Student: The target is a C2H2-type domain-containing protein from Acidobacteriota.

Target sequence: MVGSQDRGERELAEAMRQGMRRRGEQAFGEYFDRHGRSCALGAAYDGMYLLPADPGKARPQQLDRLFECLEGTVRRCPHAGCRKKLALGVIIVHLNDDHRWTREQIVDWLVGPSVADATH

Starting minibinder: NKKLIKALKKLRKKVIKKMLESFKETIEELENDPEEADYFDEEEVYEDIKRYFKYKLEALTEIIIDEFKNQ

Folding the sequences together gives this model.
């Protein structure tokens, strides 16, 4: 299953990249701080609002799909030596705030390493 | 934006309870997993979920504010 990654996780990662383009610096402890920075989830929500799957229009149902991925999928924290395991959205906040992963590291984790039919 | 407004309006009253209901199955999966049972700390889980929920609420609020700013 080349597409073994959930489509929701792929959309989440792309939204995060878009949010990172809109707000170039990372926030911690909050999704948007008073200096215009965003955490990983803040970047994803910011990017999804501006870059829906259907270009030129925000789509409320895309927010529902993003939230389903974040709340309904269990993941183990990828940080070496960490044992925490919970819903994907909770792990992303944990990576951002507790382990201080960059938003780029979190994106790379979400999409995973490339295989032969890769994301390139 | 009726779905976004509706979701935000109902978060106030029993915010944590509604949020935990959406995580109910994933929490039960962890509680009942023999490999995770000894490491499951209910208080830490609830605090982590509350932090995520705060982010979710803030994100929805920001989207609504941006729509008002765009007239």
């Amino acid at each position: 299953m080349v597409g073994s990654q959930d489509r929701g996780e792929r959309e989440l990662a792309e939204a995060m990249r878009q949010g990172m383009r809109r707000r170039g610096e990372q926030a911690f402890g909050e999704y948007f701080d008073r200096h215009g920075r965003s955490c990983a989830l803040g970047a994803a929500y910011d990017g999804m609002y501006l870059l829906p799957a259907d270009p030129g229009k925000a789509r409320p149902q895309q927010l529902d799909r993003l939230f389903e991925c974040l709340e309904g999928t269990v993941r183990r924290c990828p940080h070496a030596g960490c044992r925490k395991k919970l819903a994907l959205g909770v792990i992303i906040v944990h990576l951002n705030d507790d382990h201080r992963w960059t938003r780029e590291q979190i994106v790379d984790w979400l999409v995973g390493p490339s295989v032969a039919d890769a994301t390139h | 934006n009726k779905k976004l407004i509706k979701a935000l309006k109902k978060l106030r009253k029993k915010v944590i309870k509604k949020m935990l209901e959406s995580f109910k199955e994933t929490i039960e999966e962890l509680e009942n997993d023999p490999e995770e049972a000894d490491y499951f700390d209910e208080e830490e889980v609830y605090e982590d979920i509350k932090r995520y929920f705060k982010y979710k609420l803030e994100a929805l609020t920001e989207i609504i504010i941006d729509e008002f700013k765009n007239q």

All structures and effects of sequence changes here are predicted, not measured.

What does p.Glu29Asp + p.Asp48Leu + p.Lys56Ala do to the binder?

Tutor: It ranks far worse than the start and cannot be placed reliably on the target. In the binder's second helix, Asp48 forms a salt bridge with target Lys84, and Lys56 forms one with target Glu71. Leucine and alanine cannot supply those charges, which probably matters more than shortening Glu29, a first-helix residue that only grazes target Val74.

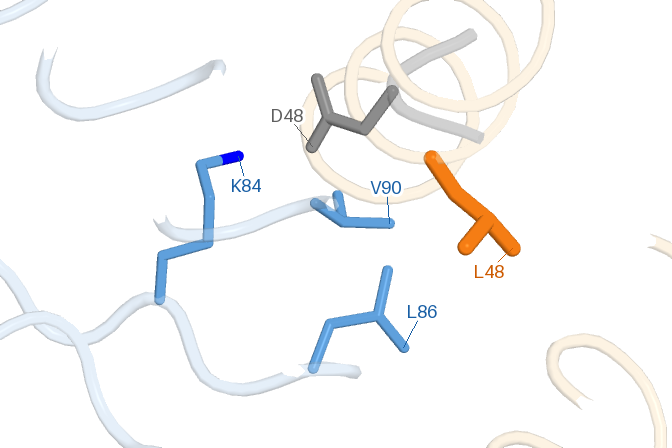
The p.Asp48Leu mutation, overlaid on the earlier pose near target Lys84, Leu86 and Val90, with the old side chain gray, the new one orange and target residues blue. Dashes in these pictures mark polar contacts in a single prediction; a bond that most other predictions lack is treated as absent in the text.

Student: What about p.Glu29Phe + p.Ala59His?

Tutor: Predicted binding is about the same, so the start remains the working design. Phe29 rests against target Val74, while position 59, in the second helix, exchanges target Tyr31 and Tyr45 for Gly56. The binder shifts, and its gains and losses may cancel.

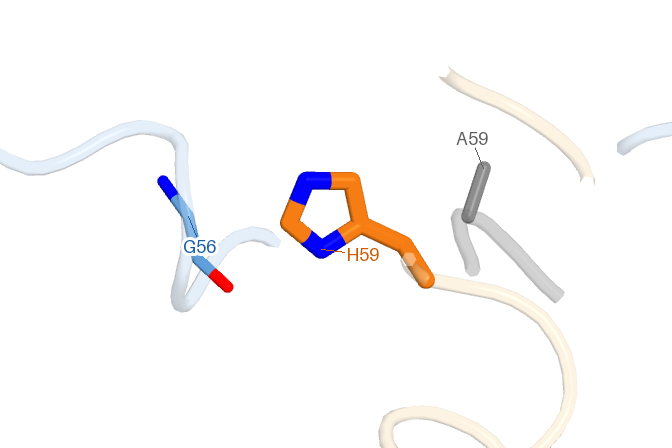
The p.Ala59His mutation beside target Gly56, with the old binder overlaid on the new pose.

Student: And p.Leu4Thr + p.Tyr52Glu?

Tutor: This variant is predicted to bind far worse, with no dependable pose. Leu4 has no lasting target contact, so Tyr52 is the likelier cause. Its ring nestles among target Leu41, Leu70, Gly89 and Val90, and it hydrogen-bonds to target Glu71. Glutamate would bring a negative charge into a largely nonpolar site, next to another acid.

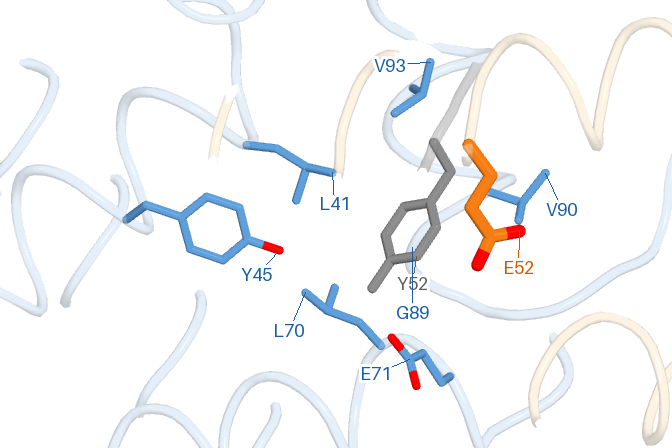
The p.Tyr52Glu mutation, overlaid on the earlier pose near target Leu41, Leu70, Glu71 and Val90.

Student: How does p.Leu30Arg + p.Arg51Pro + p.Tyr52His fare?

Tutor: It ranks worse, and its placement is uncertain. Leu30 normally lies against target Lys85 and Leu86, and Arg51 pairs with target Asp98. Proline removes that charge and tends to disrupt helices, while histidine offers less nonpolar surface than Tyr52. Any of these mutations could contribute.

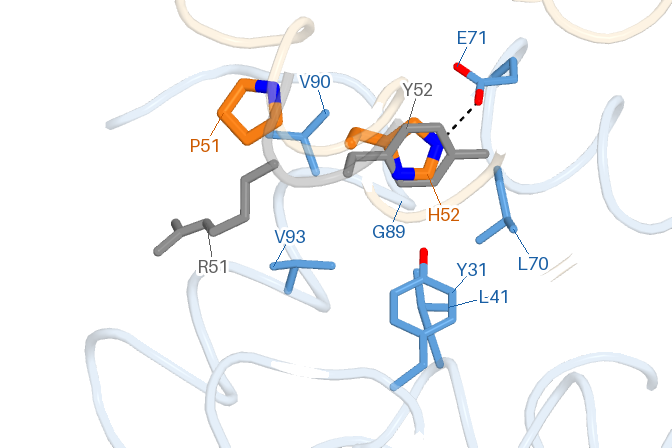
The p.Tyr52His and p.Arg51Pro mutations near target Leu41, Glu71, Val90 and Val93.

Student: What happens with p.Tyr55Ala + p.Glu62Leu?

Tutor: It is predicted to bind far better and becomes the working design. In the second helix, Leu62 meets target Phe32, where glutamate had no stable contact. Yet Ala55 gives up tyrosine's hydrogen bonds to target Asp97 and the backbone of target Gly29 and Glu30, along with most of its packing. Leucine suits an aromatic neighbour, but the contacts do not fully explain so large a gain.

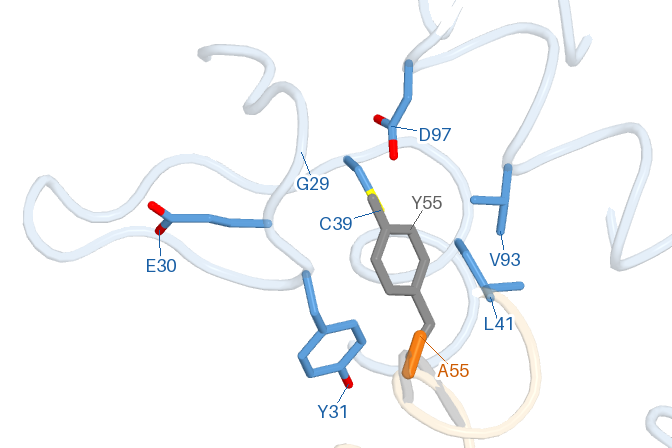
The p.Tyr55Ala mutation near target Gly29, Glu30, Tyr31 and Asp97.

Student: What does p.Glu29Trp + p.Arg51Gln + p.Lys56Asn do on that background?

Tutor: The variant ranks far worse and has no trustworthy pose. In the working design, Glu29, Arg51 and Lys56 form salt bridges with target Lys85, Asp98 and Glu71, respectively. All the replacements are neutral, so lost charge pairing is a plausible cause.

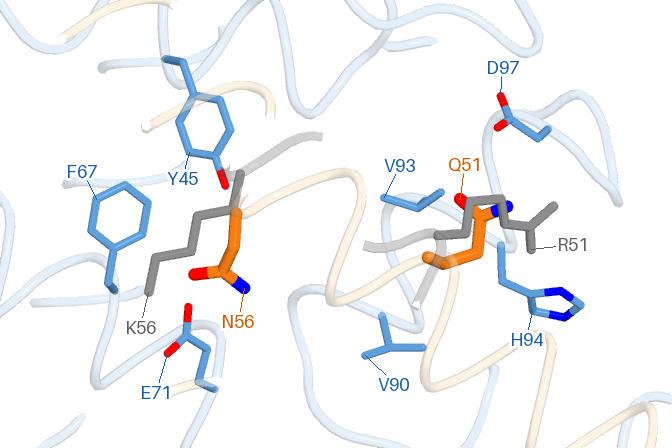
The p.Arg51Gln and p.Lys56Asn mutations, overlaid on the earlier pose near target Phe67, Glu71, Val93 and Asp97.

Student: How about p.Leu30Arg + p.Phe53His + p.Lys56Trp?

Tutor: It is predicted to bind far worse. Trp56 spreads across target Tyr31, Leu41, Tyr45, Phe67 and Leu70, and Arg30 hydrogen-bonds to the backbone of target Lys85. However, the Lys56 bridge to target Glu71 disappears, His53 only brushes that glutamate, and binder loop residues Glu35 and Glu36 lose bridges to target Arg76 and Arg83. The added packing apparently cannot compensate.

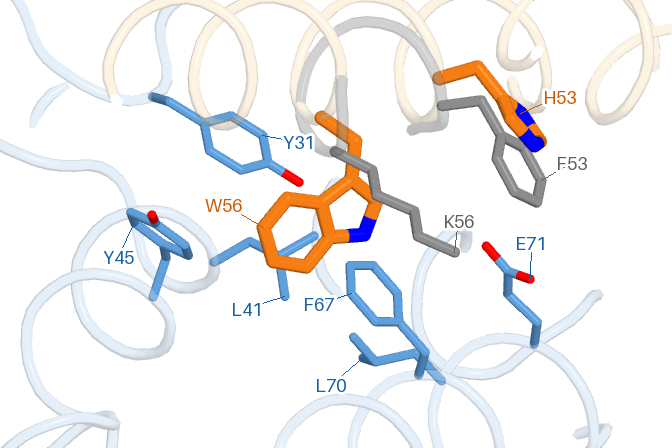
The p.Lys56Trp and p.Phe53His mutations near target Tyr45, Phe67, Leu70 and Glu71.

Student: And p.Thr26Val + p.Glu35Arg + p.Arg51Pro?

Tutor: This ranks far worse, and none of the new residues keeps hold of the target. Thr26 had only light contacts, but Glu35 paired with target Arg76, and Arg51 with target Asp98. Reversing the loop's charge and putting proline inside a helix are both plausible liabilities.

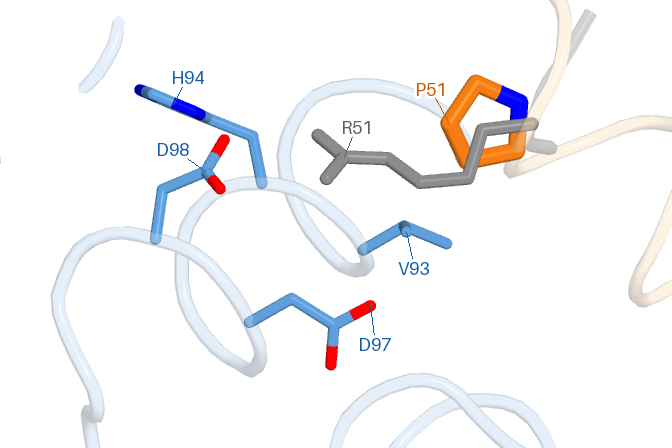
The p.Arg51Pro mutation near target Val93, His94, Asp97 and Asp98.

Student: What comes of p.Phe53Tyr + p.Asp66Tyr?

Tutor: It is predicted to bind better, and both mutations join the working design. Tyr53 leans on target Glu71 as phenylalanine did, and position 66 stays clear of the target. Binder Glu36 gains contact with target Lys85, while Glu35 loses its bridge to target Arg76. These changes offer no clear explanation.

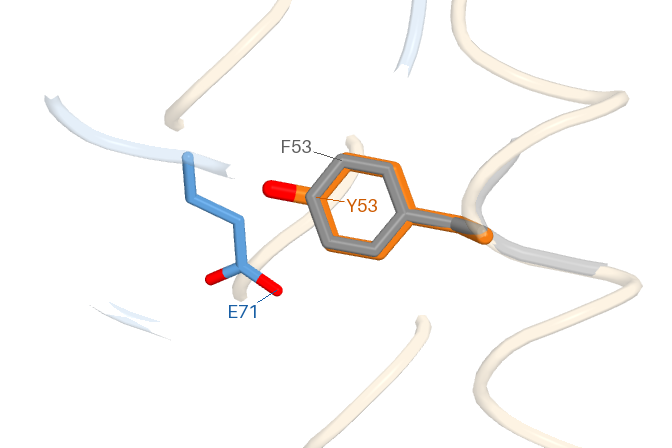
The p.Phe53Tyr mutation beside target Glu71.

Student: What about p.Glu29Phe + p.Ala55Tyr + p.Glu58Lys?

Tutor: It ranks better and is carried forward as the working design. Phe29 and Lys58 settle against target Val74 and Tyr31, which their predecessors only skimmed. Restored Tyr55 extends from target Tyr31 to Leu41 and Val93 and hydrogen-bonds to target Asp97. Fuller packing may help, though no mutation is isolated. Since removing and restoring Tyr55 each accompany a gain, its own contribution remains unsettled.

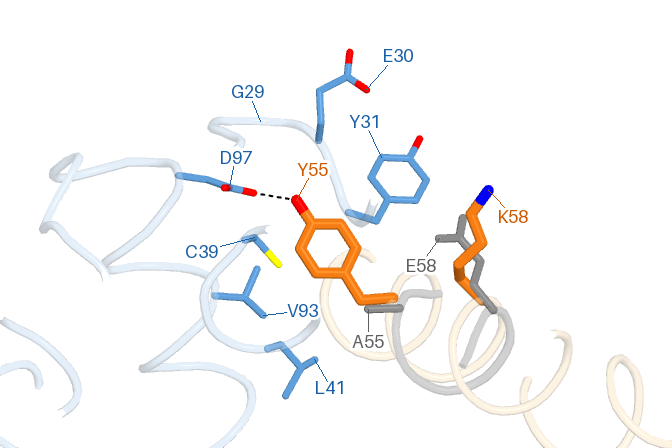
The p.Ala55Tyr and p.Glu58Lys mutations near target Tyr31, Leu41, Val93 and Asp97.

Student: How does p.Tyr39Met + p.Glu44Arg + p.Ile63Lys compare?

Tutor: It ranks about level, so the working design stays. Met39, in the loop, loses a faint contact with target Arg83, and Arg44 loses the salt bridge to target Lys84. Lys63 touches target Tyr45, Tyr49 and Leu63 as isoleucine did, perhaps because its long hydrocarbon stem can do similar work.

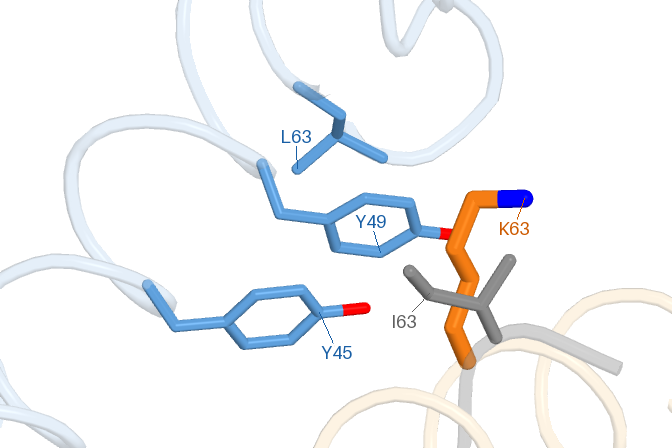
The p.Ile63Lys mutation near target Tyr45, Tyr49 and Leu63.

Student: And p.Asp33Trp + p.Tyr52Trp?

Tutor: Predicted binding is far worse. Trp52 reaches target Phe67 and Leu70 but lacks tyrosine's hydrogen bond to target Glu71. In the loop, Trp33 forfeits the bridge to target Lys85, and Glu35 and Glu36 let go of target Arg83. The loosened loop, the bulkier ring or both could be responsible.

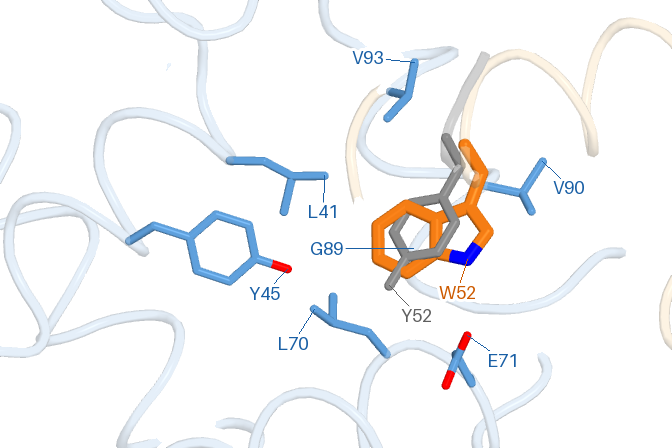
The p.Tyr52Trp mutation near target Leu41, Leu70, Glu71 and Val90.

Student: What does p.Tyr39Asp + p.Leu62Arg do?

Tutor: It leaves the ranking essentially unchanged and is not kept. Asp39 drops the light touch on target Arg83. Arg62 loses leucine's contact with target Phe32 and sits near the like charge of target Arg23. Both binder positions seem tolerant.

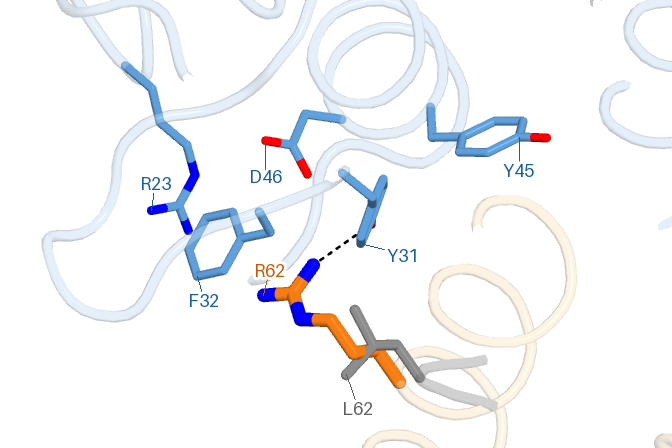
The p.Leu62Arg mutation near target Arg23, Phe32 and Asp46.

Student: What about p.Glu44Val + p.Leu62Val?

Tutor: This is predicted to bind about as well as the working design, which stands. Val44 cannot form a salt bridge with target Lys84, and the shorter Val62 falls short of target Phe32. Neither interaction appears essential here, possibly because binder Asp48 also pairs with Lys84.

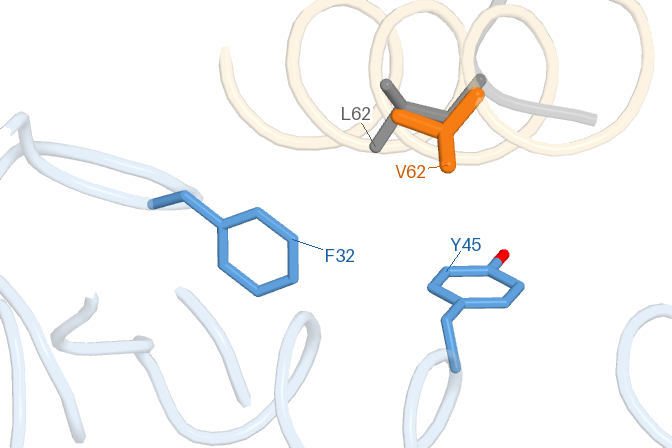
The p.Leu62Val mutation near target Phe32 and Tyr45.

Student: How does p.Leu30Met + p.Tyr53Arg + p.Lys54Met fare?

Tutor: It ranks worse. Met30 gains contact with target Leu86, Arg53 replaces ring packing with a salt bridge to target Glu71, and position 54 remains off the interface. Meanwhile, binder Phe29 leaves target Val74. Lost aromatic packing may outweigh the new bridge, though the contacts do not settle it.

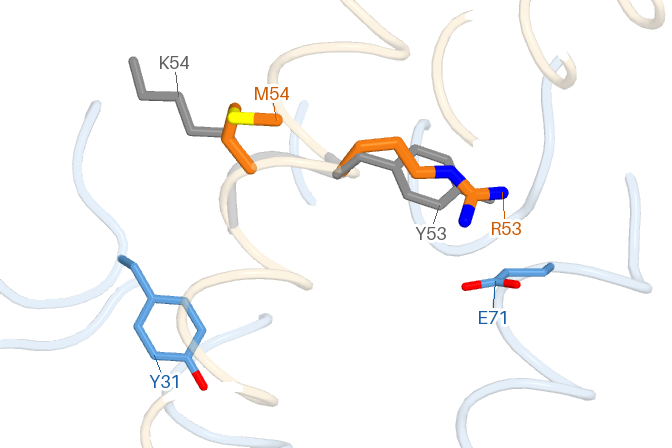
The p.Tyr53Arg and p.Lys54Met mutations near target Tyr31 and Glu71.

Student: And p.Ile16Leu + p.Tyr53Phe + p.Leu62Arg?

Tutor: Predicted binding hardly changes, so this variant is not adopted. Position 16 has no lasting target contact, and Phe53 lies against target Glu71 like tyrosine, suggesting the hydroxyl matters little. Arg62 now touches target Phe32 and pairs with target Asp46, perhaps offsetting its closeness to target Arg23.

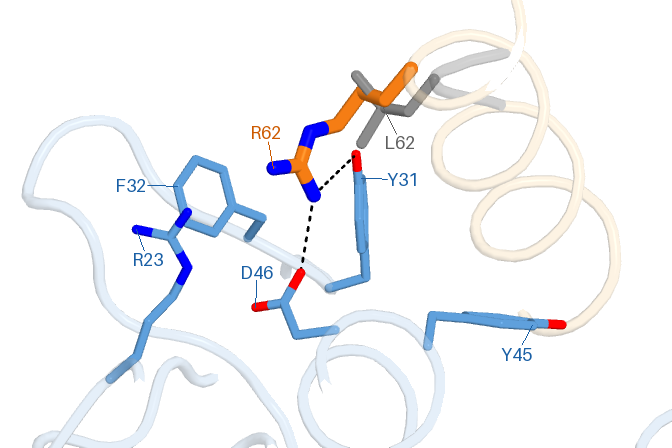
The p.Leu62Arg mutation near target Arg23, Phe32 and Asp46.

Student: Which design is best overall?

Tutor: The working design, carrying p.Glu29Phe + p.Phe53Tyr + p.Glu58Lys + p.Glu62Leu + p.Asp66Tyr, with Tyr55 restored. It is predicted to bind far better than the start, and its interface is modelled with confidence.

Final sequence: NKKLIKALKKLRKKVIKKMLESFKETIEFLENDPEEADYFDEEEVYEDIKRYYKYKLKALTLIIIYEFKNQ

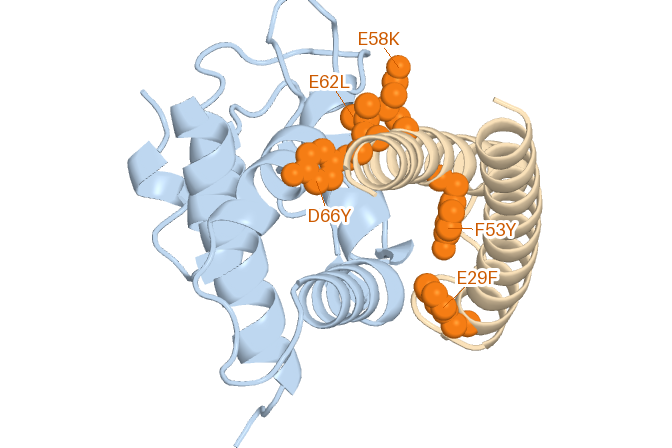
The whole final complex, with the target pale blue, the binder pale orange and side chains that differ from the start as orange spheres.

Student: What does this target want from a binder?

Tutor: The predictions favor a helix that combines aromatic packing with matched charges, though every inference comes from combined mutations. On the binder, they favor Tyr52 against target Leu41, Val90 and Glu71, flanked by positive Arg51 for target Asp97 and Asp98, and Lys56 for target Glu71. Acidic residues at binder positions 33, 35, 36 and 48 complement target Arg76, Arg83, Lys84 and Lys85.

Tyrosine or phenylalanine suits binder position 53, while Phe29, Tyr55 and Lys58 add packing as a group. Positions 39, 44, 62 and 63 accept varied side chains. The predictions argue against proline in the interface helix, replacing Tyr52, and trading the central or loop salt bridges for bulk, even when the larger side chain touches more of the target.